Side-chain changes in a nanobody designed against acyl carrier protein

Target, acyl carrier protein (ACP) from Coprothermobacter: MMEMVKSLLEENGYPTEGLTEETSFESLGVDSLGLVDLTLSLEQKGYTIPEEKLSEIKTVGDLLRVLGGNA

Starting nanobody: QVQLVESGGGLVQAGGSLRLSCAASERLSSIAEMGWFRQAPGKEREFVAAIDIFFGRTDYADSVKGRFTISRDNNKNTISLQMNSLKPEDTAVYYCAAIPIREVRRGGRGYHHWGQGTQVTVSS

Backbone model:
Amino acid sequence: MMEMVKSLLEENGYPTEGLTEETSFESLGVDSLGLVDLTLSLEQKGYTIPEEKLSEIKTVGDLLRVLGGNA
Amino acid sequence: QVQLVESGGGLVQAGGSLRLSCAASERLSSIAEMGWFRQAPGKEREFVAAIDIFFGRTDYADSVKGRFTISRDNNKNTISLQMNSLKPEDTAVYYCAAIPIREVRRGGRGYHHWGQGTQVTVSS
């Protein structure tokens, strides 16, 4: 999952050096529009993030937990 | 369709304050970004302030930095614009605008959802 999230960020033009579960999306330059774009990229990979969970996703770890819950 | 209704405009003396509010017809959690724009007579509509709904990050036009503050209230489905140290050049119709999540998912990035506007007049 972490490797997929790194690829996702890189495909959308965000830095991934030193990425950990504690890394915030805001620190990577991801804003609300950017987070929605990341979910579109995830849908293309077969992962659906419920819209109501978007506001709960602040860190890479938050995203991983939501993705693990969908597994 | 999200509907936006501005309120709080009026006439105020230079140096005074006003607080604008914008009510959204849906929860803010379904909106990615909201902002305020303004248009004075004979001028183009210009950006004033924006707030990123998920992360709360704000952005301001240089002409209003330090005087205006955008904020959100998720419980009331509103954003606000606190305007302090008002100047006659702040006189304009102020518009609330939004980018719903569904518009971002369709590839939209521009503001296509606008309120009717509220007049702010700052007398010298």

Numbering is sequential along each chain. Target residues are introduced by "ACP"; all others belong to the nanobody. All structures and binding outcomes were computed, and none was measured in the laboratory.

The site was a largely helical surface of ACP mixing hydrophobic and acidic side chains. In the starting model, CDR1 and CDR2 gathered around ACP S32, while CDR3 lay across ACP L33, V36 and L40 and formed salt bridges to ACP D37 and E43. Each variant was built on and compared with the best design so far, the incumbent.

Variant 1. Before E33R+R57G+P100A, E33 grazed ACP L33, R57 brushed ACP E26 and D31, and P100 made no stable contact. With these changes introduced, the predicted verdict was improvement, and the variant became the incumbent. R33 still only grazed ACP L33, and G57 and A100 stayed clear. The contacts did not explain the gain, although removing a carboxylate may have suited this acidic surface.

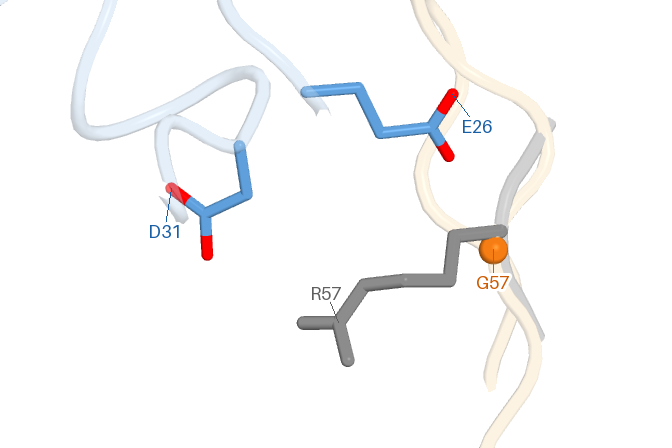
R57G near ACP E26 and D31, with the old side chain gray, the new one orange and target residues blue. Only one of the repeated predictions is pictured each time, with dashes for its possible hydrogen bonds; the text follows the consensus of the predictions, so the two can differ.

Variant 2. R33N+D52E altered the lightly touching R33 and the CDR2 aspartate that lay against ACP D31, despite their like charges, and hydrogen-bonded to the side chain and backbone of ACP S32. In simulations, the variant bound far less favorably than the incumbent. E52 kept both hydrogen bonds but stopped packing against ACP S32 and approached ACP E26; N33 remained peripheral. The longer acid may have fitted poorly, and losing the arginine may also have mattered.

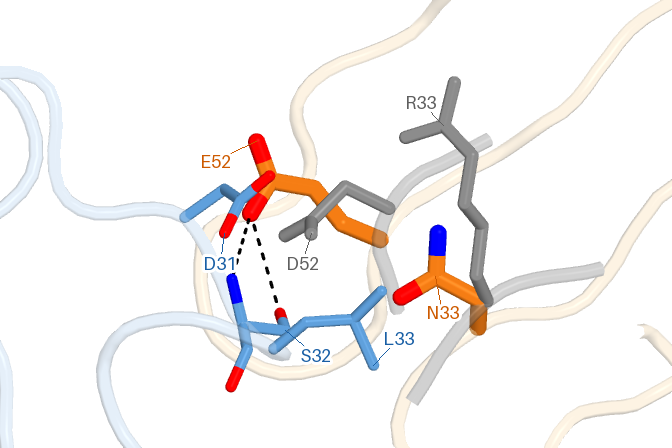
D52E and R33N with ACP D31, S32 and L33.

Variant 3. D52H+I53Y+R109K replaced the same aspartate, an isoleucine skimming ACP S32, and the CDR3 arginine paired with ACP D37. The combination was likely a major setback. No reliable binding geometry emerged. Lysine retained the charge at 109, so crowding by two new rings near ACP S32 was one possible cause.

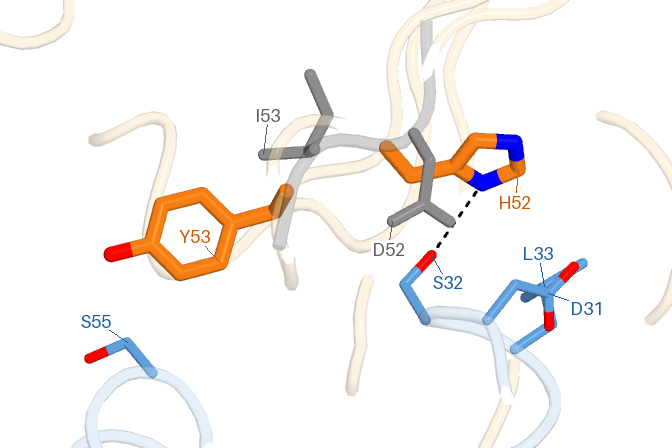
D52H and I53Y with ACP D31, S32, L33 and S55.

Variant 4. D52G+R109L removed the side chains that bonded to ACP S32 and D37. Against the incumbent, it was predicted to leave a much poorer binder. The model could not place the nanobody with confidence, plausibly because neither replacement side chain could supply those polar interactions.

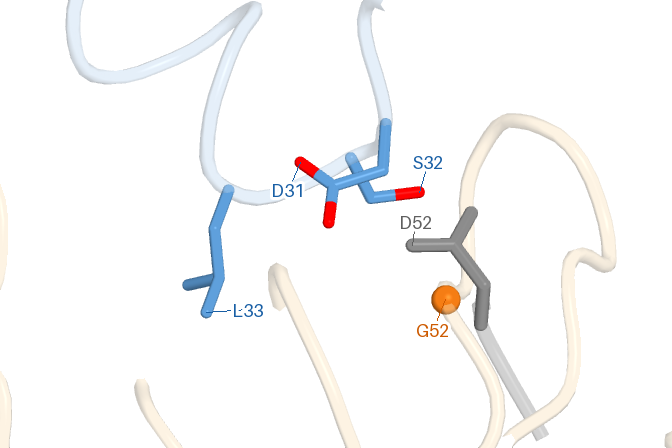
D52G with ACP D31, S32 and L33.

Variant 5. In A32P+V104N+R109Y, the outgoing A32 skimmed ACP S32 and L33, V104 rested on ACP L33 and V36, and R109 paired with ACP D37. Here the changes lowered predicted binding. P32 packed against ACP S32, L33 and V36, and R102 gained a salt bridge to ACP E51, but N104 and Y109 disengaged. The new contacts apparently did not repay the lost hydrophobic contact and original ion pair.

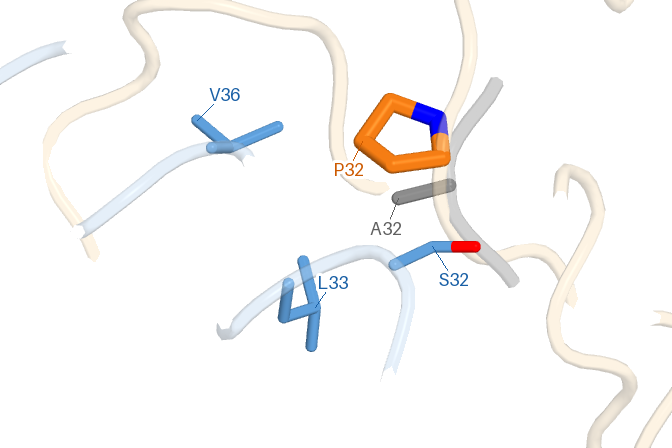
A32P with ACP S32, L33 and V36.

Variant 6. A32L+D52P changed two residues bordering ACP S32, the lightly touching alanine and the hydrogen-bonding aspartate. Once both were in the sequence, expected affinity was far lower. The complex had no dependable arrangement. Proline could not reproduce the aspartate's hydrogen bonds, and leucine may have crowded the same spot.

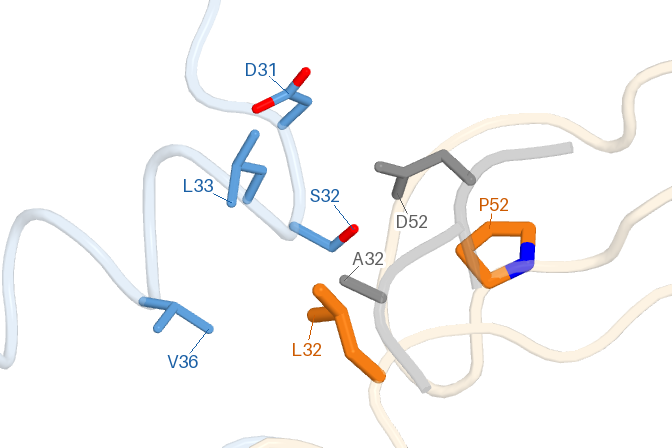
D52P and A32L with ACP D31, S32, L33 and V36.

Variant 7. I31F+I101V involved a CDR1 residue without stable contacts and a CDR3 residue lying on ACP V36, E51 and L54. The computed verdict was improvement, and this variant became the incumbent. F31 stayed off the target, V101 kept ACP V36 and E51, and A32 now packed against ACP S32 and L33. The nanobody may have seated more closely, though neither change could be credited alone.

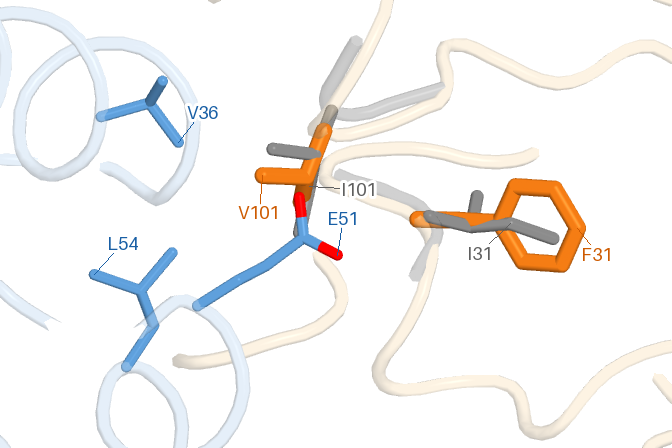
I101V and I31F with ACP V36, E51 and L54.

Variant 8. Before F55Y+R102S+V104T, F55 lay among ACP F25, E26, V30, D31, S32, L35 and K58, R102 grazed ACP E51, and V104 touched ACP V36. In simulations, the variant bound about as favorably as the incumbent and was not retained. Y55 gave up ACP S32 and L35 but hydrogen-bonded to the backbone of ACP I57. T104, shaped like valine, kept its contact, and S102 remained marginal. Preserved shape probably explained the tolerance.

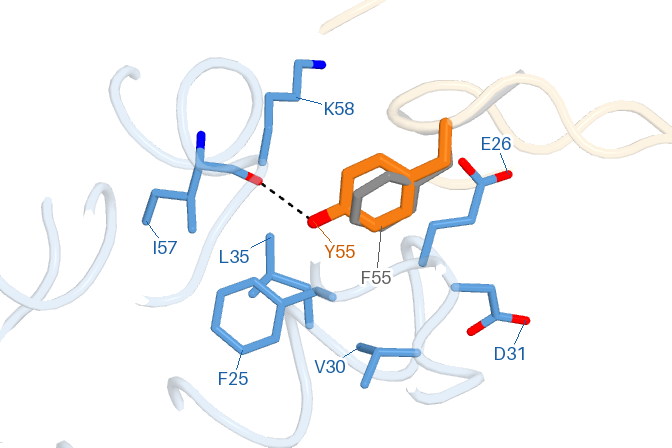
F55Y with ACP F25, E26, V30, D31, L35, I57 and K58.

Variant 9. R106L+R109Y+G110P altered three CDR3 residues, of which only R109, through ACP D37, engaged the target. The set was likely a setback. Y109 packed against ACP L33 and D37 and hydrogen-bonded to the latter, while L106 and P110 stayed clear. A neutral hydrogen bond may have been a poor substitute for the salt bridge, or proline may have strained the loop.

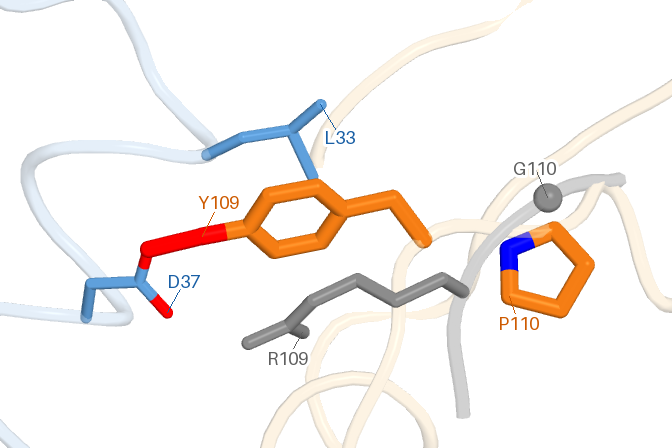
R109Y and G110P with ACP L33 and D37.

Variant 10. R33S+V101E replaced the arginine grazing ACP L33 and the valine on ACP V36 and E51. It was predicted to leave a far poorer binder than the incumbent. S33 remained marginal, while E101 left ACP V36, touched ACP L54 and sat near ACP E51. Charge repulsion and lost hydrophobic packing were plausible causes, despite a new salt bridge from R105 to ACP E51.

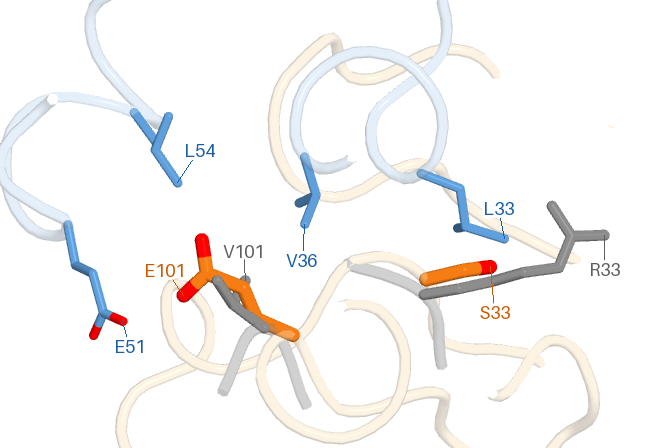
V101E and R33S with ACP L33, V36, E51 and L54.

Variant 11. R33K+F55E exchanged the peripheral arginine and the ring nestled between ACP F25, V30 and L35. Here predicted binding fell sharply. No trustworthy pose was obtained. Glutamate would have put negative charge into a partly hydrophobic hollow edged by ACP E26 and D31, probably a greater disturbance than the lysine.

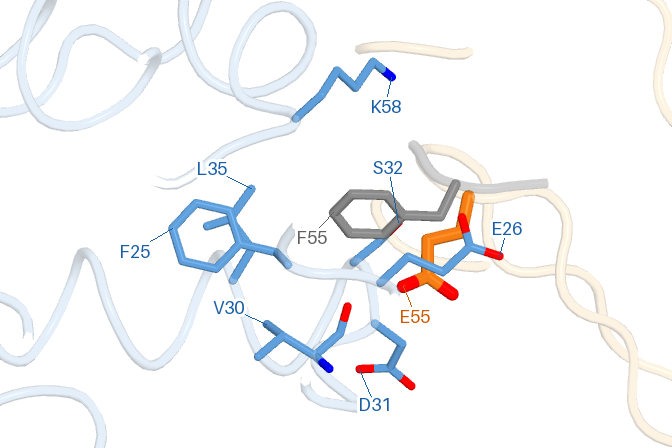
F55E with ACP F25, E26, V30, D31, S32, L35 and K58.

Variant 12. In I53T+R102L+R109T, the original residues respectively skimmed ACP S32, skimmed ACP E51 and paired with ACP D37. With these changes in the sequence, expected affinity was lower. T53 stayed marginal and L102 packed against ACP E51, but T109 lost contact. The missing salt bridge and reduced positive charge were the likeliest explanations.

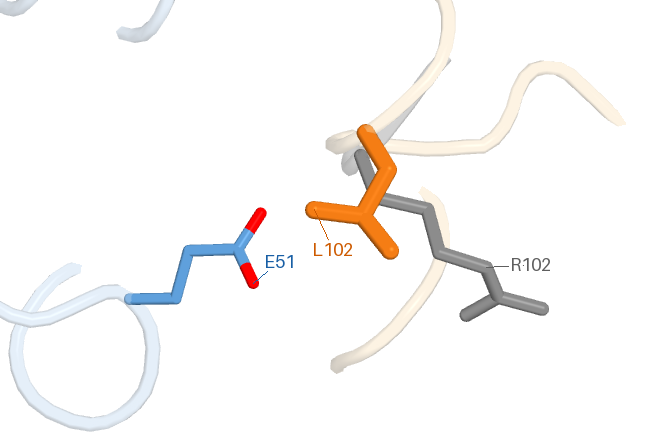
R102L with ACP E51.

Variant 13. Before I99L+R105K, I99 had no stable contact, whereas R105 hydrogen-bonded to ACP T39, lay on ACP L40 and paired with ACP E43. The predicted verdict was essentially no change, and the incumbent stood. L99 reached ACP L33 as A32 lost it. K105 gave up ACP T39, added ACP V36 and kept the other two partners, suggesting that either long, basic side chain could serve.

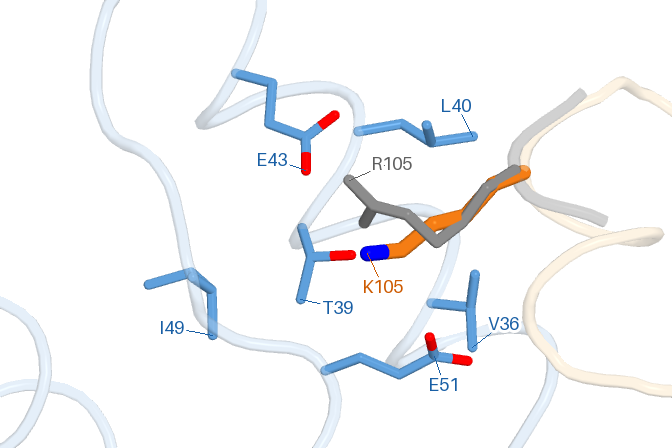
R105K with ACP V36, T39, L40, E43, I49 and E51.

Variant 14. R33G+F55Q+R109G removed a light touch on ACP L33, the ring beside ACP F25 and the partner of ACP D37. In simulations, the variant bound far less favorably. Its position on the target was uncertain, perhaps because aromatic packing and two positive charges disappeared together.

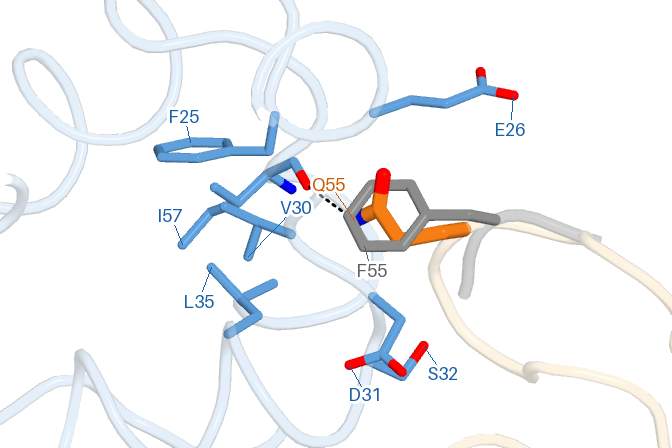
F55Q with ACP F25, E26, V30, D31, S32, L35 and I57.

Variant 15. F55Y+E103D+G108L changed the ring beside ACP F25 and two CDR3 residues without stable contacts. It was likely an improvement and became the incumbent. Y55 again hydrogen-bonded to the backbone of ACP I57, while D103 and L108 stayed off the target. Because variant 8 also carried F55Y without a gain, the tyrosine could not be given sole credit; the other changes may have shaped the loop.

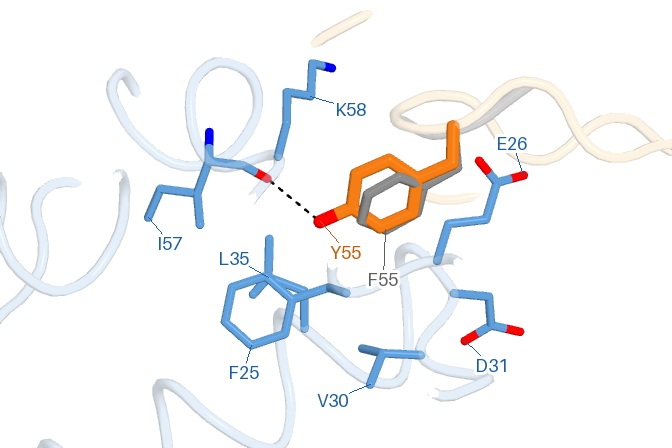
F55Y with ACP F25, E26, V30, D31, L35, I57 and K58.

Variant 16. F54L+Y55R+R109L replaced both CDR2 rings and the partner of ACP D37. F54 had packed against ACP S32, L35, L54 and S55, its backbone hydrogen-bonding to ACP S32 and K58, and Y55 had lain beside ACP F25. The changes were predicted to leave a much poorer binder. No convincing complex resulted, suggesting that leucine and arginine could not replace the rings, although the salt-bridging arginine was also gone.

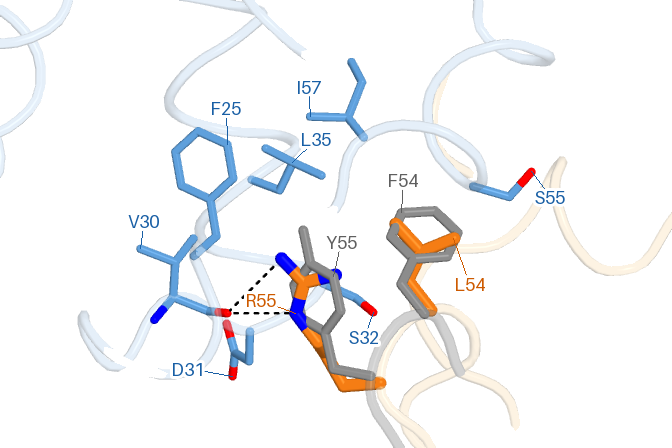
Y55R and F54L with ACP F25, V30, D31, S32, L35, S55 and I57.

Variant 17. F54D+I99Y+R105I altered the ring on ACP L35 and L54, an isoleucine now resting on ACP L33, and the arginine spanning ACP L40 and E43. Here computed binding dropped steeply. The binding mode was unresolved. Aspartate was presumably ill suited to a leucine-lined patch, and isoleucine could not pair with ACP E43.

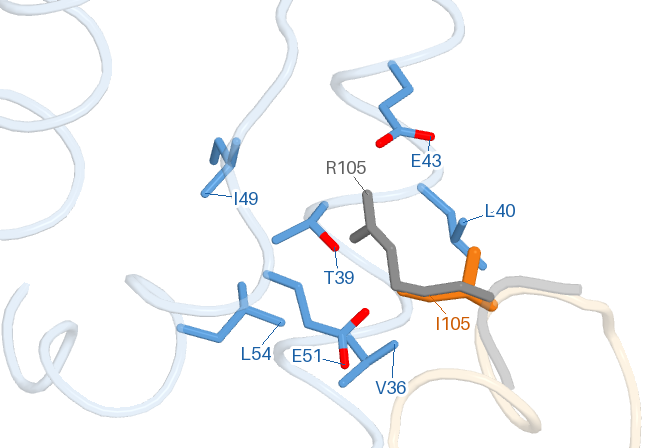
R105I, laid onto the earlier design's pose, with ACP V36, T39, L40, E43, I49, E51 and L54.

Variant 18. Y55F+G57R+I99R changed the tyrosine bonded to ACP I57, a glycine without stable contacts, and the isoleucine on ACP L33. Once these were in the sequence, predicted affinity was lower. F55 regained ACP S32 and L35 but lacked the hydrogen bond, R57 brushed ACP E26 and D31, and R99 packed against ACP L33. Elsewhere, A32 lost ACP L33 and R109 lost its salt bridge, so a shifted interface may have outweighed the added positive charge.

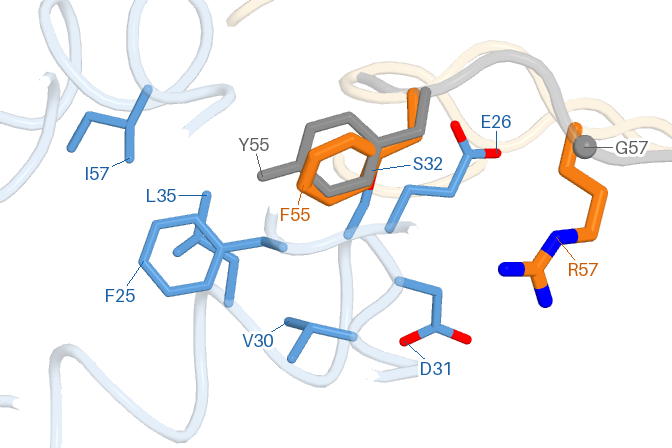
Y55F and G57R with ACP F25, E26, V30, D31, S32, L35 and I57.

The best design was variant 15, carrying I31F+E33R+F55Y+R57G+P100A+I101V+E103D+G108L. It was predicted to bind far better than the starting nanobody, with a confidently modelled interface.

Final nanobody: QVQLVESGGGLVQAGGSLRLSCAASERLSSFARMGWFRQAPGKEREFVAAIDIFYGGTDYADSVKGRFTISRDNNKNTISLQMNSLKPEDTAVYYCAAIAVRDVRRGLRGYHHWGQGTQVTVSS

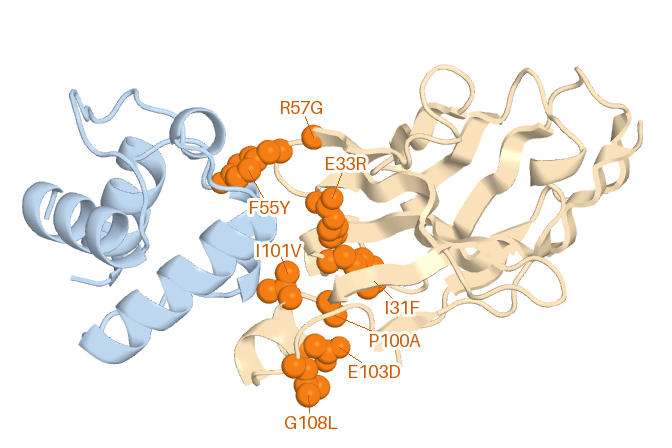
The final complex, with ACP pale blue, the nanobody pale orange and side chains differing from the start as orange spheres.

Every variant combined changes, so the preferences at individual positions remained inferences. In CDR2, the predictions favored the short, hydrogen-bonding D52 at ACP S32, phenylalanine at 54 against ACP L35 and L54, and an aromatic ring at 55 beside ACP F25 and V30, where tyrosine could also reach the backbone of ACP I57. Around ACP L33 and V36 they favored compact, mostly nonpolar residues: A32, isoleucine or leucine at 99, V101, and valine or threonine at 104. The acidic edge was best met by arginine or lysine at 105 for ACP E43 and arginine at 109 for ACP D37.

The predictions disfavored replacing D52, R109 or either CDR2 ring with unlike residues, and placing acids at 54, 55 or 101. Every variant that replaced R33 also fared much worse, although that residue barely contacted ACP and was never changed alone. Added positive charge did not by itself ensure better predicted binding.